Target, a lipoprotein from Streptomyces: MTGTVTGLVALPPDAPAGRAASLLVEVRDVSRADAPSTVVGAQVQTNVQLSPGGRVPFSVEVPGLDPSARYGLRVHIDRSGSGTVESGDLLSTRAVPVRTDAADDLEAPVSVV

Starting minibinder: SRPPTLEELKKMSPEEQVEFAKKYADMRFLDQTPDNIVLQFFYAGRTYVLFKDGKEYKIKELR

Structure prediction before any mutation:
């Protein structure tokens, strides 16, 4: 079953103003503690305008969430376009679970790395 | 015995920090290749990120 995970990325009051190369929202399978987490769906927005205290909507298509698995929401704002996490990027600051019956109106606060 | 303190966590190698997160974190996002580690994890109400800053790994708490 294909689902859509939606919500808002919440920028902090001290977020830098300006454009980020990308804003990535991922839904990851985190069921296995002893393995890297697996991305099961993602949305990338490019050339994203950041505003202190702003909100950025997201919508992630996820092909089939398994009710028996654990999922988490990860946000990475890649300011330079490097493709990896570096100082000055923003990352989600809260363990945001994603469930098959509660995938709408999520809030993902982010903070500067 | 007990889990490491935050200061002890910061003294660990990147590989040790990954093993800490596997054992103790409530949720973790791990990207690991032979050449690079990016780890973000939630533990005891706090969020940490391990990443390579230049040539050196750092671990930071996100607020």
């Amino acid at each position: 079953m294909t689902g859509t995970v939606t919500g808002l990325v919440a920028l902090p009051p001290d977020a830098p103003a300006g454009r980020a190369a990308s804003l990535l929202v991922e839904v990851r399978d985190v069921s296995r503690a002893d393995a890297p987490s697996t991305v099961v769906g993602a949305q990338v927005q490019t050339n994203v305008q950041l505003s202190p205290g702003g909100r950025v909507p997201f919508s992630v298509e996820v092909p089939g969430l398994d009710p028996s698995a654990r999922y988490g929401l990860r946000v990475h704002i890649d300011r330079s376009g490097s493709g990896t996490v570096e100082s000055g990027d923003l990352l989600s600051t809260r363990a945001v679970p994603v469930r098959t019956d509660a995938a709408d109106d999520l809030e993902a606060p982010v903070s500067v790395v | 015995s007990r889990p490491p303190t935050l200061e002890e966590l910061k003294k660990m190698s990147p590989e040790e920090q990954v093993e800490f997160a596997k054992k103790y974190a409530d949720m973790r996002f791990l990207d690991q290749t032979p050449d690079n580690i990016v780890l973000q994890f939630f533990y005891a109400g706090r969020t940490y990120v391990l990443f390579k800053d230049g040539k050196e790994y750092k671990i930071k708490e996100l607020r």

All structures and outcomes below come from computation rather than experiment.

## Step 1: Asp26Ser and Lys60Tyr

The parent, or best design so far, is the starting binder. Its Asp26 backbone hydrogen-bonds to target Arg70, and its Lys60 rests against target Val113. Do Asp26Ser and Lys60Tyr improve the predicted fit?

Result: No, predicted binding worsens sharply. The variant cannot be placed reliably on the target, and neither substitution can be blamed individually.

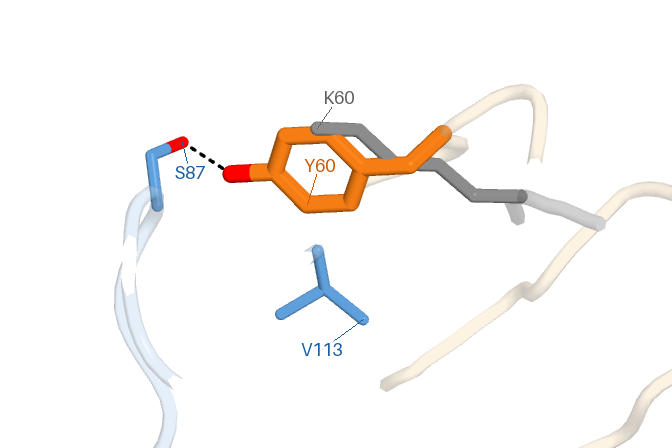
Lys60Tyr near target Ser87 and Val113, with the old side chain gray, the new one orange and target residues blue. In every panel, a dashed line is a polar contact in that particular model; the text counts only contacts that most of the models share.

## Step 2: Arg28Tyr and Asp53Glu

Binder Arg28 touches target Ala33 and lies near the positive target Arg70; binder Asp53 hydrogen-bonds to target Ser87. What is the predicted effect of Arg28Tyr with Asp53Glu?

Result: Positive, and this becomes the parent. Tyr28 adds hydrogen bonds to the backbone of target Ala33 and Ala35, while Glu53 keeps the Ser87 bond. The added bonds and relief of charge repulsion may explain the gain, though neither substitution is tested alone.

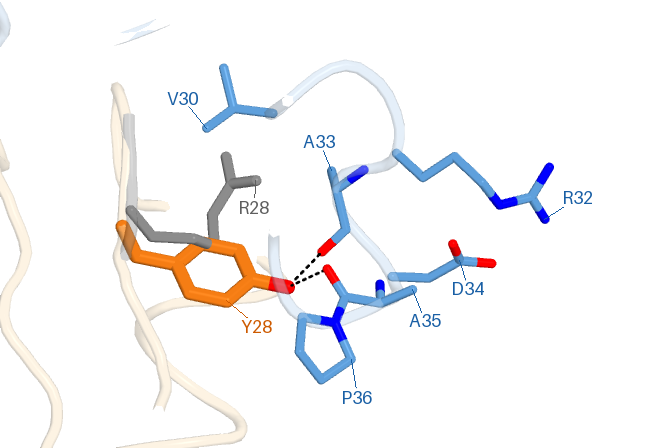
Arg28Tyr beside the target loop from Arg32 to Pro36.

## Step 3: Phe51Pro

Binder Phe51, in strand 3, covers target Val85, Glu86 and Val113. What verdict does Phe51Pro earn?

Result: Unfavorable; predicted binding falls. Pro51 touches the same residues, but binder Val38 loses target Val85. Proline probably fills this patch less well and strains the strand.

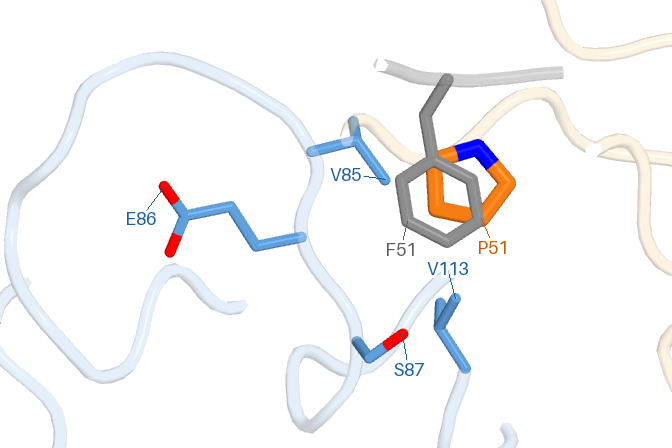
Phe51Pro with target Val85, Glu86 and Val113.

## Step 4: Phe29Pro

Binder Phe29, in strand 1, nestles against target Arg28, Val30, Gly72 and Arg74. Does Phe29Pro improve the modelled interface?

Result: No, predicted binding is far worse, with no dependable pose. Losing the broad aromatic ring is a likely cause, and proline may also distort the strand.

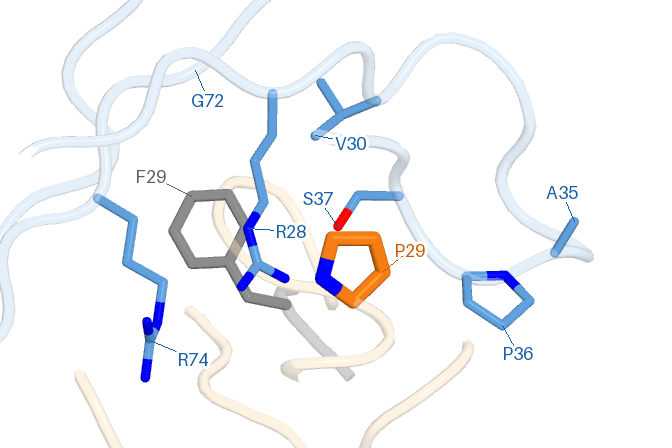
Phe29Pro, overlaid on the parent's pose, with target Arg28, Val30, Gly72 and Arg74.

## Step 5: Val49Leu

Binder Val49, in strand 3, contacts target Leu91. What is the expected effect of Val49Leu?

Result: Negative. Leu49 also reaches target Val85 and Val113, but binder Phe51 loses target Val85 and Glu86. The longer side chain seems to crowd its neighbor.

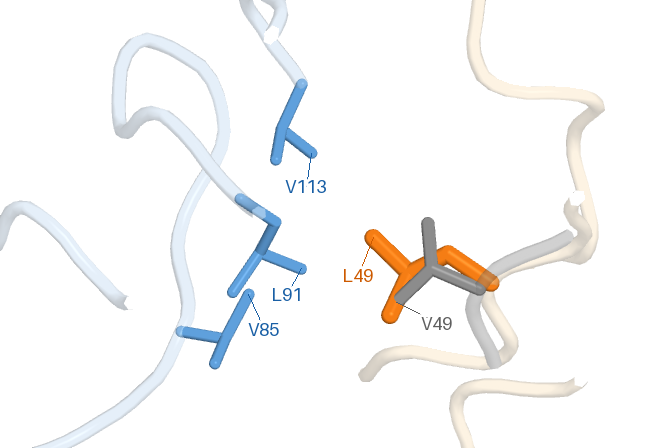
Val49Leu among target Val85, Leu91 and Val113.

## Step 6: Thr47Asn and Glu53Asp

Binder Thr47 touches target Thr93 and hydrogen-bonds to its backbone; binder Glu53 bonds to target Ser87. What is the verdict on Thr47Asn with Glu53Asp?

Result: Unfavorable; computed binding drops. Asn47 keeps the Thr93 contacts, but Asp53 only grazes Ser87, and binder Gln40 loses bonds to target Arg74 and Ser92. These losses may account for the drop, and either substitution could be responsible.

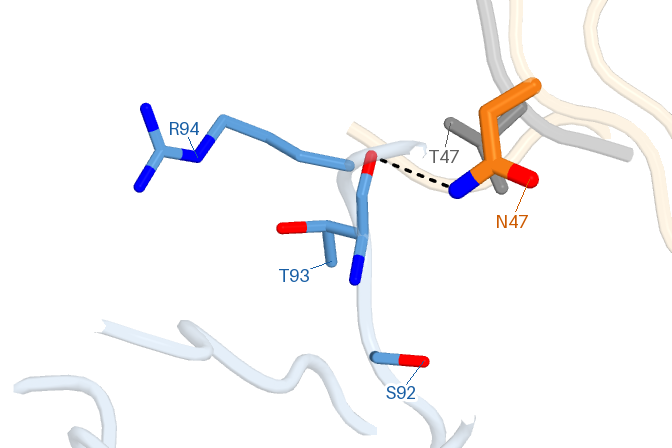
Thr47Asn beside target Ser92, Thr93 and Arg94.

## Step 7: Arg63Trp

The binder's last residue, Arg63, hydrogen-bonds through its backbone to target Ser111. Does Arg63Trp improve predicted complementarity?

Result: No, it is much worse, and the binder's placement becomes uncertain. A backbone bond needs no particular side chain, so the bulky ring may be the trouble.

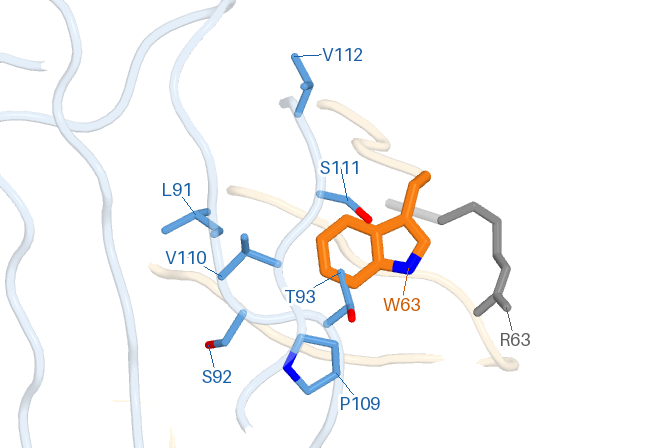
Arg63Trp, overlaid on the parent's pose, near target Thr93 and Ser111.

## Step 8: Asn36His

Binder Asn36, in strand 2, hydrogen-bonds to target Thr84. What effect is predicted for Asn36His?

Result: Neutral, so the parent stays. His36 keeps the bond and adds packing against Thr84, suggesting that either polar side chain serves.

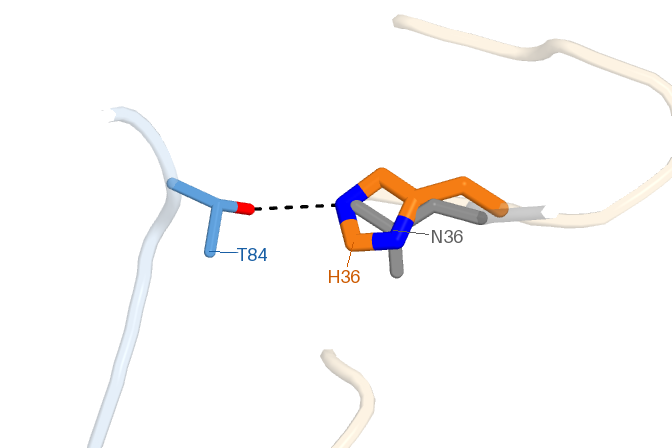
Asn36His next to target Thr84.

## Step 9: Gln40His

Binder Gln40, in strand 2, hydrogen-bonds to target Arg74 and to the side chain and backbone of target Ser92, and touches target Leu91. How would you judge Gln40His?

Result: Favorable; predicted binding rises, and this is the new parent. His40 trades the Ser92 side-chain bond for packing and keeps the other contacts. Binder Asp31 gains a salt bridge to Arg74, and binder Phe42 reaches Ser92. The flat ring probably fits more snugly while still hydrogen-bonding.

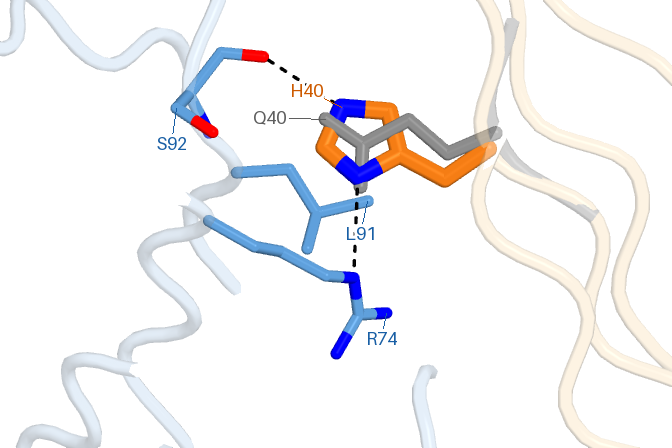
Gln40His with target Arg74, Leu91 and Ser92.

## Step 10: Phe29Glu

In this parent, binder Phe29 lies against target Arg28, Val30 and Arg74. Does Phe29Glu improve the computed fit?

Result: No, predicted binding worsens greatly, and no convincing pose emerges. Despite the two arginines, a negative charge apparently cannot replace a ring lying on their long side chains and on Val30.

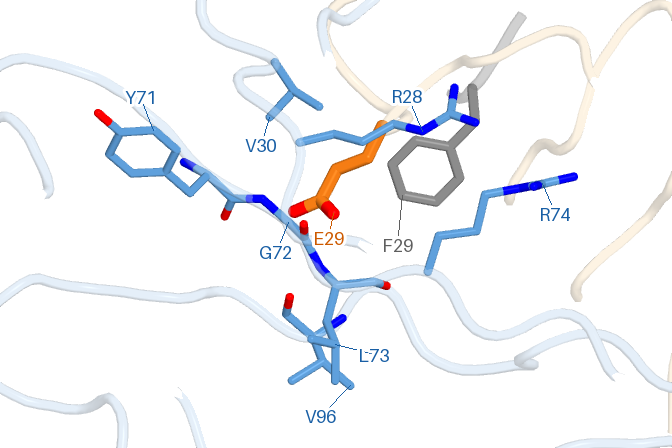
Phe29Glu, overlaid on the parent's pose, with target Arg28, Val30 and Arg74.

## Step 11: Phe29Gln

Binder Phe29 still contacts target Arg28, Val30 and Arg74. What is the predicted effect of Phe29Gln?

Result: Strongly negative. Gln29 hydrogen-bonds to target Arg28 but loses Val30, the binder shifts, and its Tyr28 lets go of target Ala33. All three replacements tried here suggest that the aromatic ring anchors the binder.

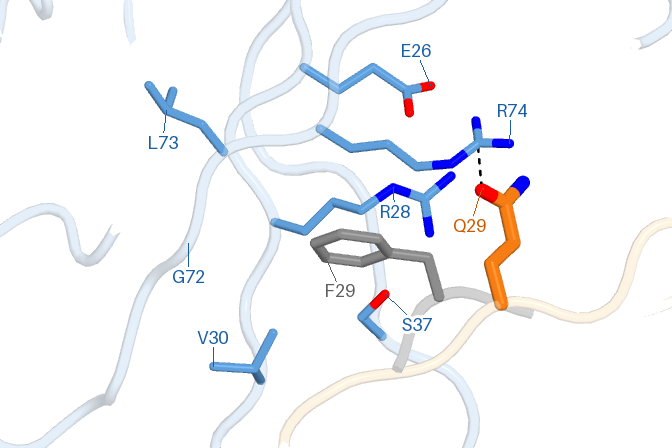
Phe29Gln with target Arg28, Val30 and Arg74.

## Step 12: Met27Ala and Glu53Asn

Binder Met27 spans target Val30, Gly72 and Ala95, while binder Glu53 bonds to target Ser87. What verdict do Met27Ala and Glu53Asn earn?

Result: Unfavorable; predicted binding declines. Ala27 only brushes Ala95, and Asn53 has no lasting target contact. Both shorter side chains seem to lack reach, and their effects cannot be separated.

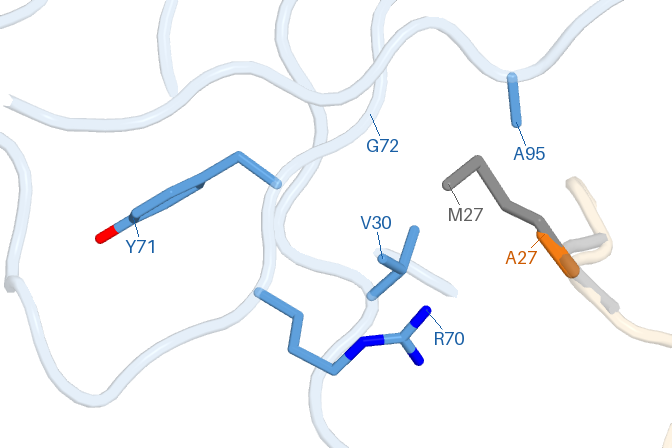
Met27Ala near target Val30, Gly72 and Ala95.

## Step 13: Lys60Leu

Binder Lys60, in strand 4, hydrogen-bonds to target Ser87 and touches target Val113. Does Lys60Leu improve the modelled interface?

Result: No, predicted binding is about the same, and the parent stays. Leu60 keeps only the Val113 contact, so the hydrogen bond appears dispensable.

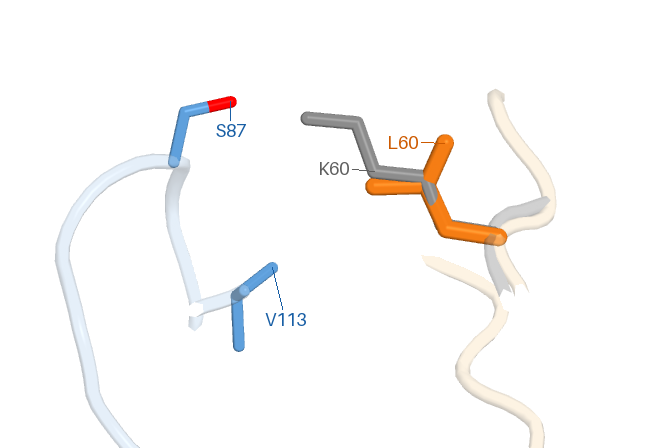
Lys60Leu with target Ser87 and Val113.

## Step 14: His40Gln and Phe42Lys

Binder His40 engages target Arg74, Leu91 and Ser92, and binder Phe42 lies along target Ser92 to Ala95. What effect is expected from His40Gln with Phe42Lys?

Result: Negative. Gln40 no longer packs against Ser92, Lys42 makes no stable target contact, and binder Met27 loses target Val30 and Gly72. Undoing step 9 probably costs something, as may losing the ring at 42.

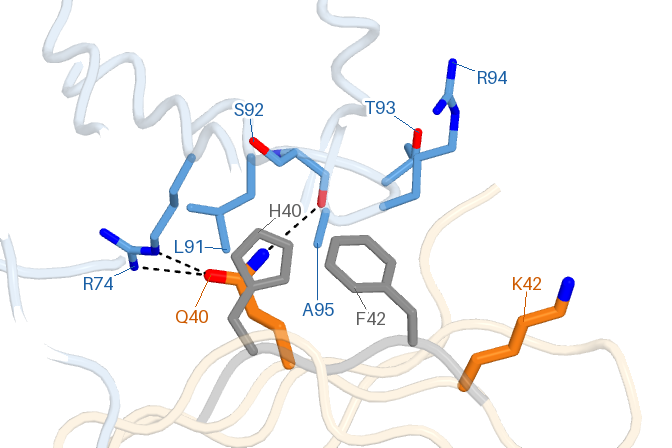
His40Gln and Phe42Lys with target Arg74 and Leu91 to Ala95.

## Step 15: Phe42Tyr and Arg63Gly

Binder Phe42 covers target Ser92 to Ala95, and the binder's Arg63 backbone bonds to target Ser111. What is the verdict on Phe42Tyr with Arg63Gly?

Result: Neutral; predicted binding is flat, and neither is kept. Tyr42 retains the packing and adds hydrogen bonds to Ser92 and the Arg94 backbone, while Gly63 scarcely meets Ser111. A gain and a loss may cancel, or both may be minor.

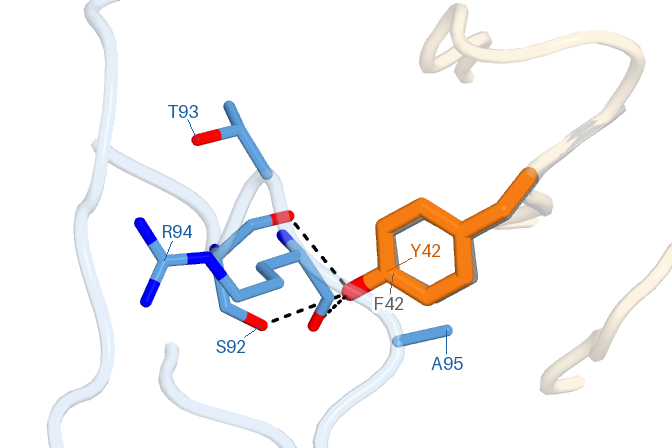
Phe42Tyr along target Ser92 to Ala95.

## Step 16: Pro4Leu

Binder Pro4, in a loop near the start of the chain, has no persistent target contact. Does Pro4Leu improve predicted binding?

Result: Yes, by a large margin, and this becomes the parent. Leu4 makes no persistent target contact either, so the contacts do not explain the gain. An effect on the binder's own fold is one possibility.

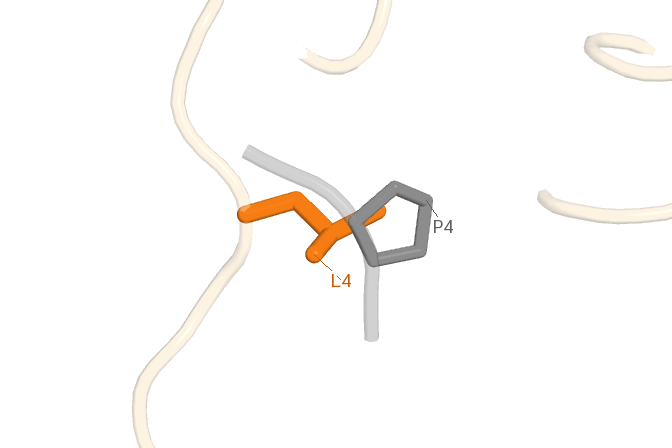
Pro4Leu, with no target residue close enough to be drawn.

## Step 17: Leu30Pro and Lys60Gln

Binder Leu30, in strand 1, leans on target Pro36; binder Lys60 contacts target Ser87 and Val113. What is the computed effect of Leu30Pro with Lys60Gln?

Result: Strongly negative, with no trustworthy pose. Position 60 tolerates leucine, so proline disrupting the strand beside binder Phe29 is the likelier cause, though it is not tested alone.

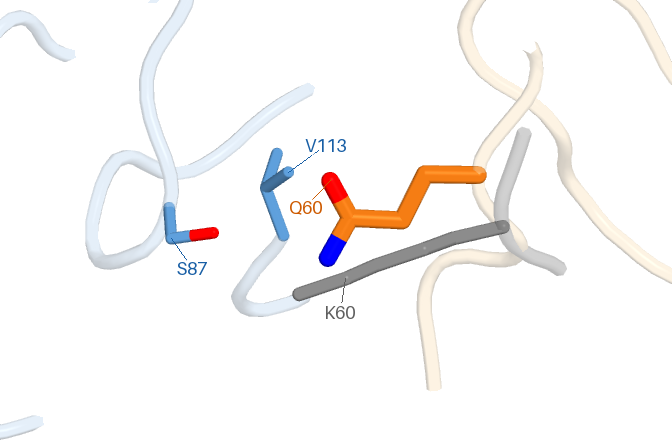
Lys60Gln, overlaid on the parent's pose, near target Ser87 and Val113.

## What the target wants

The best design comes from step 16 and carries Pro4Leu, Arg28Tyr, Gln40His and Asp53Glu. It has a confidently modelled interface and is predicted to bind far better than the start.

Final sequence: SRPLTLEELKKMSPEEQVEFAKKYADMYFLDQTPDNIVLHFFYAGRTYVLFKEGKEYKIKELR

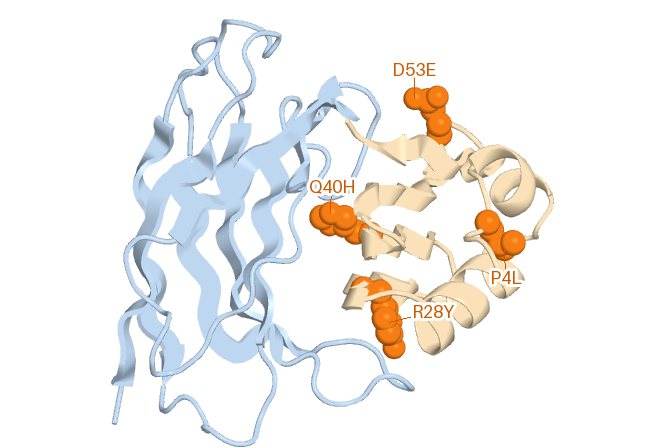
The final complex, with the target pale blue, the binder pale orange and side chains that differ from the start as orange spheres.

The predictions favor an interface carried by the binder's strands, with Phe29 against target Arg28, Val30 and Arg74 as the clearest requirement. They also favor binder Phe51 over target Val85 and Val113, a compact Val49 against target Leu91, and His40 between target Arg74 and Ser92.

Paired substitutions give weaker support for a long nonpolar side chain at binder position 27, tyrosine at 28, an aromatic ring at 42 and glutamate at 53. Binder positions 36 and 60 allow some variation, and leucine is favored at 4 for reasons the interface does not reveal.

The predictions argue against proline in the binder's contact strands, glutamate or glutamine at 29, extra length at 49 and tryptophan at 63.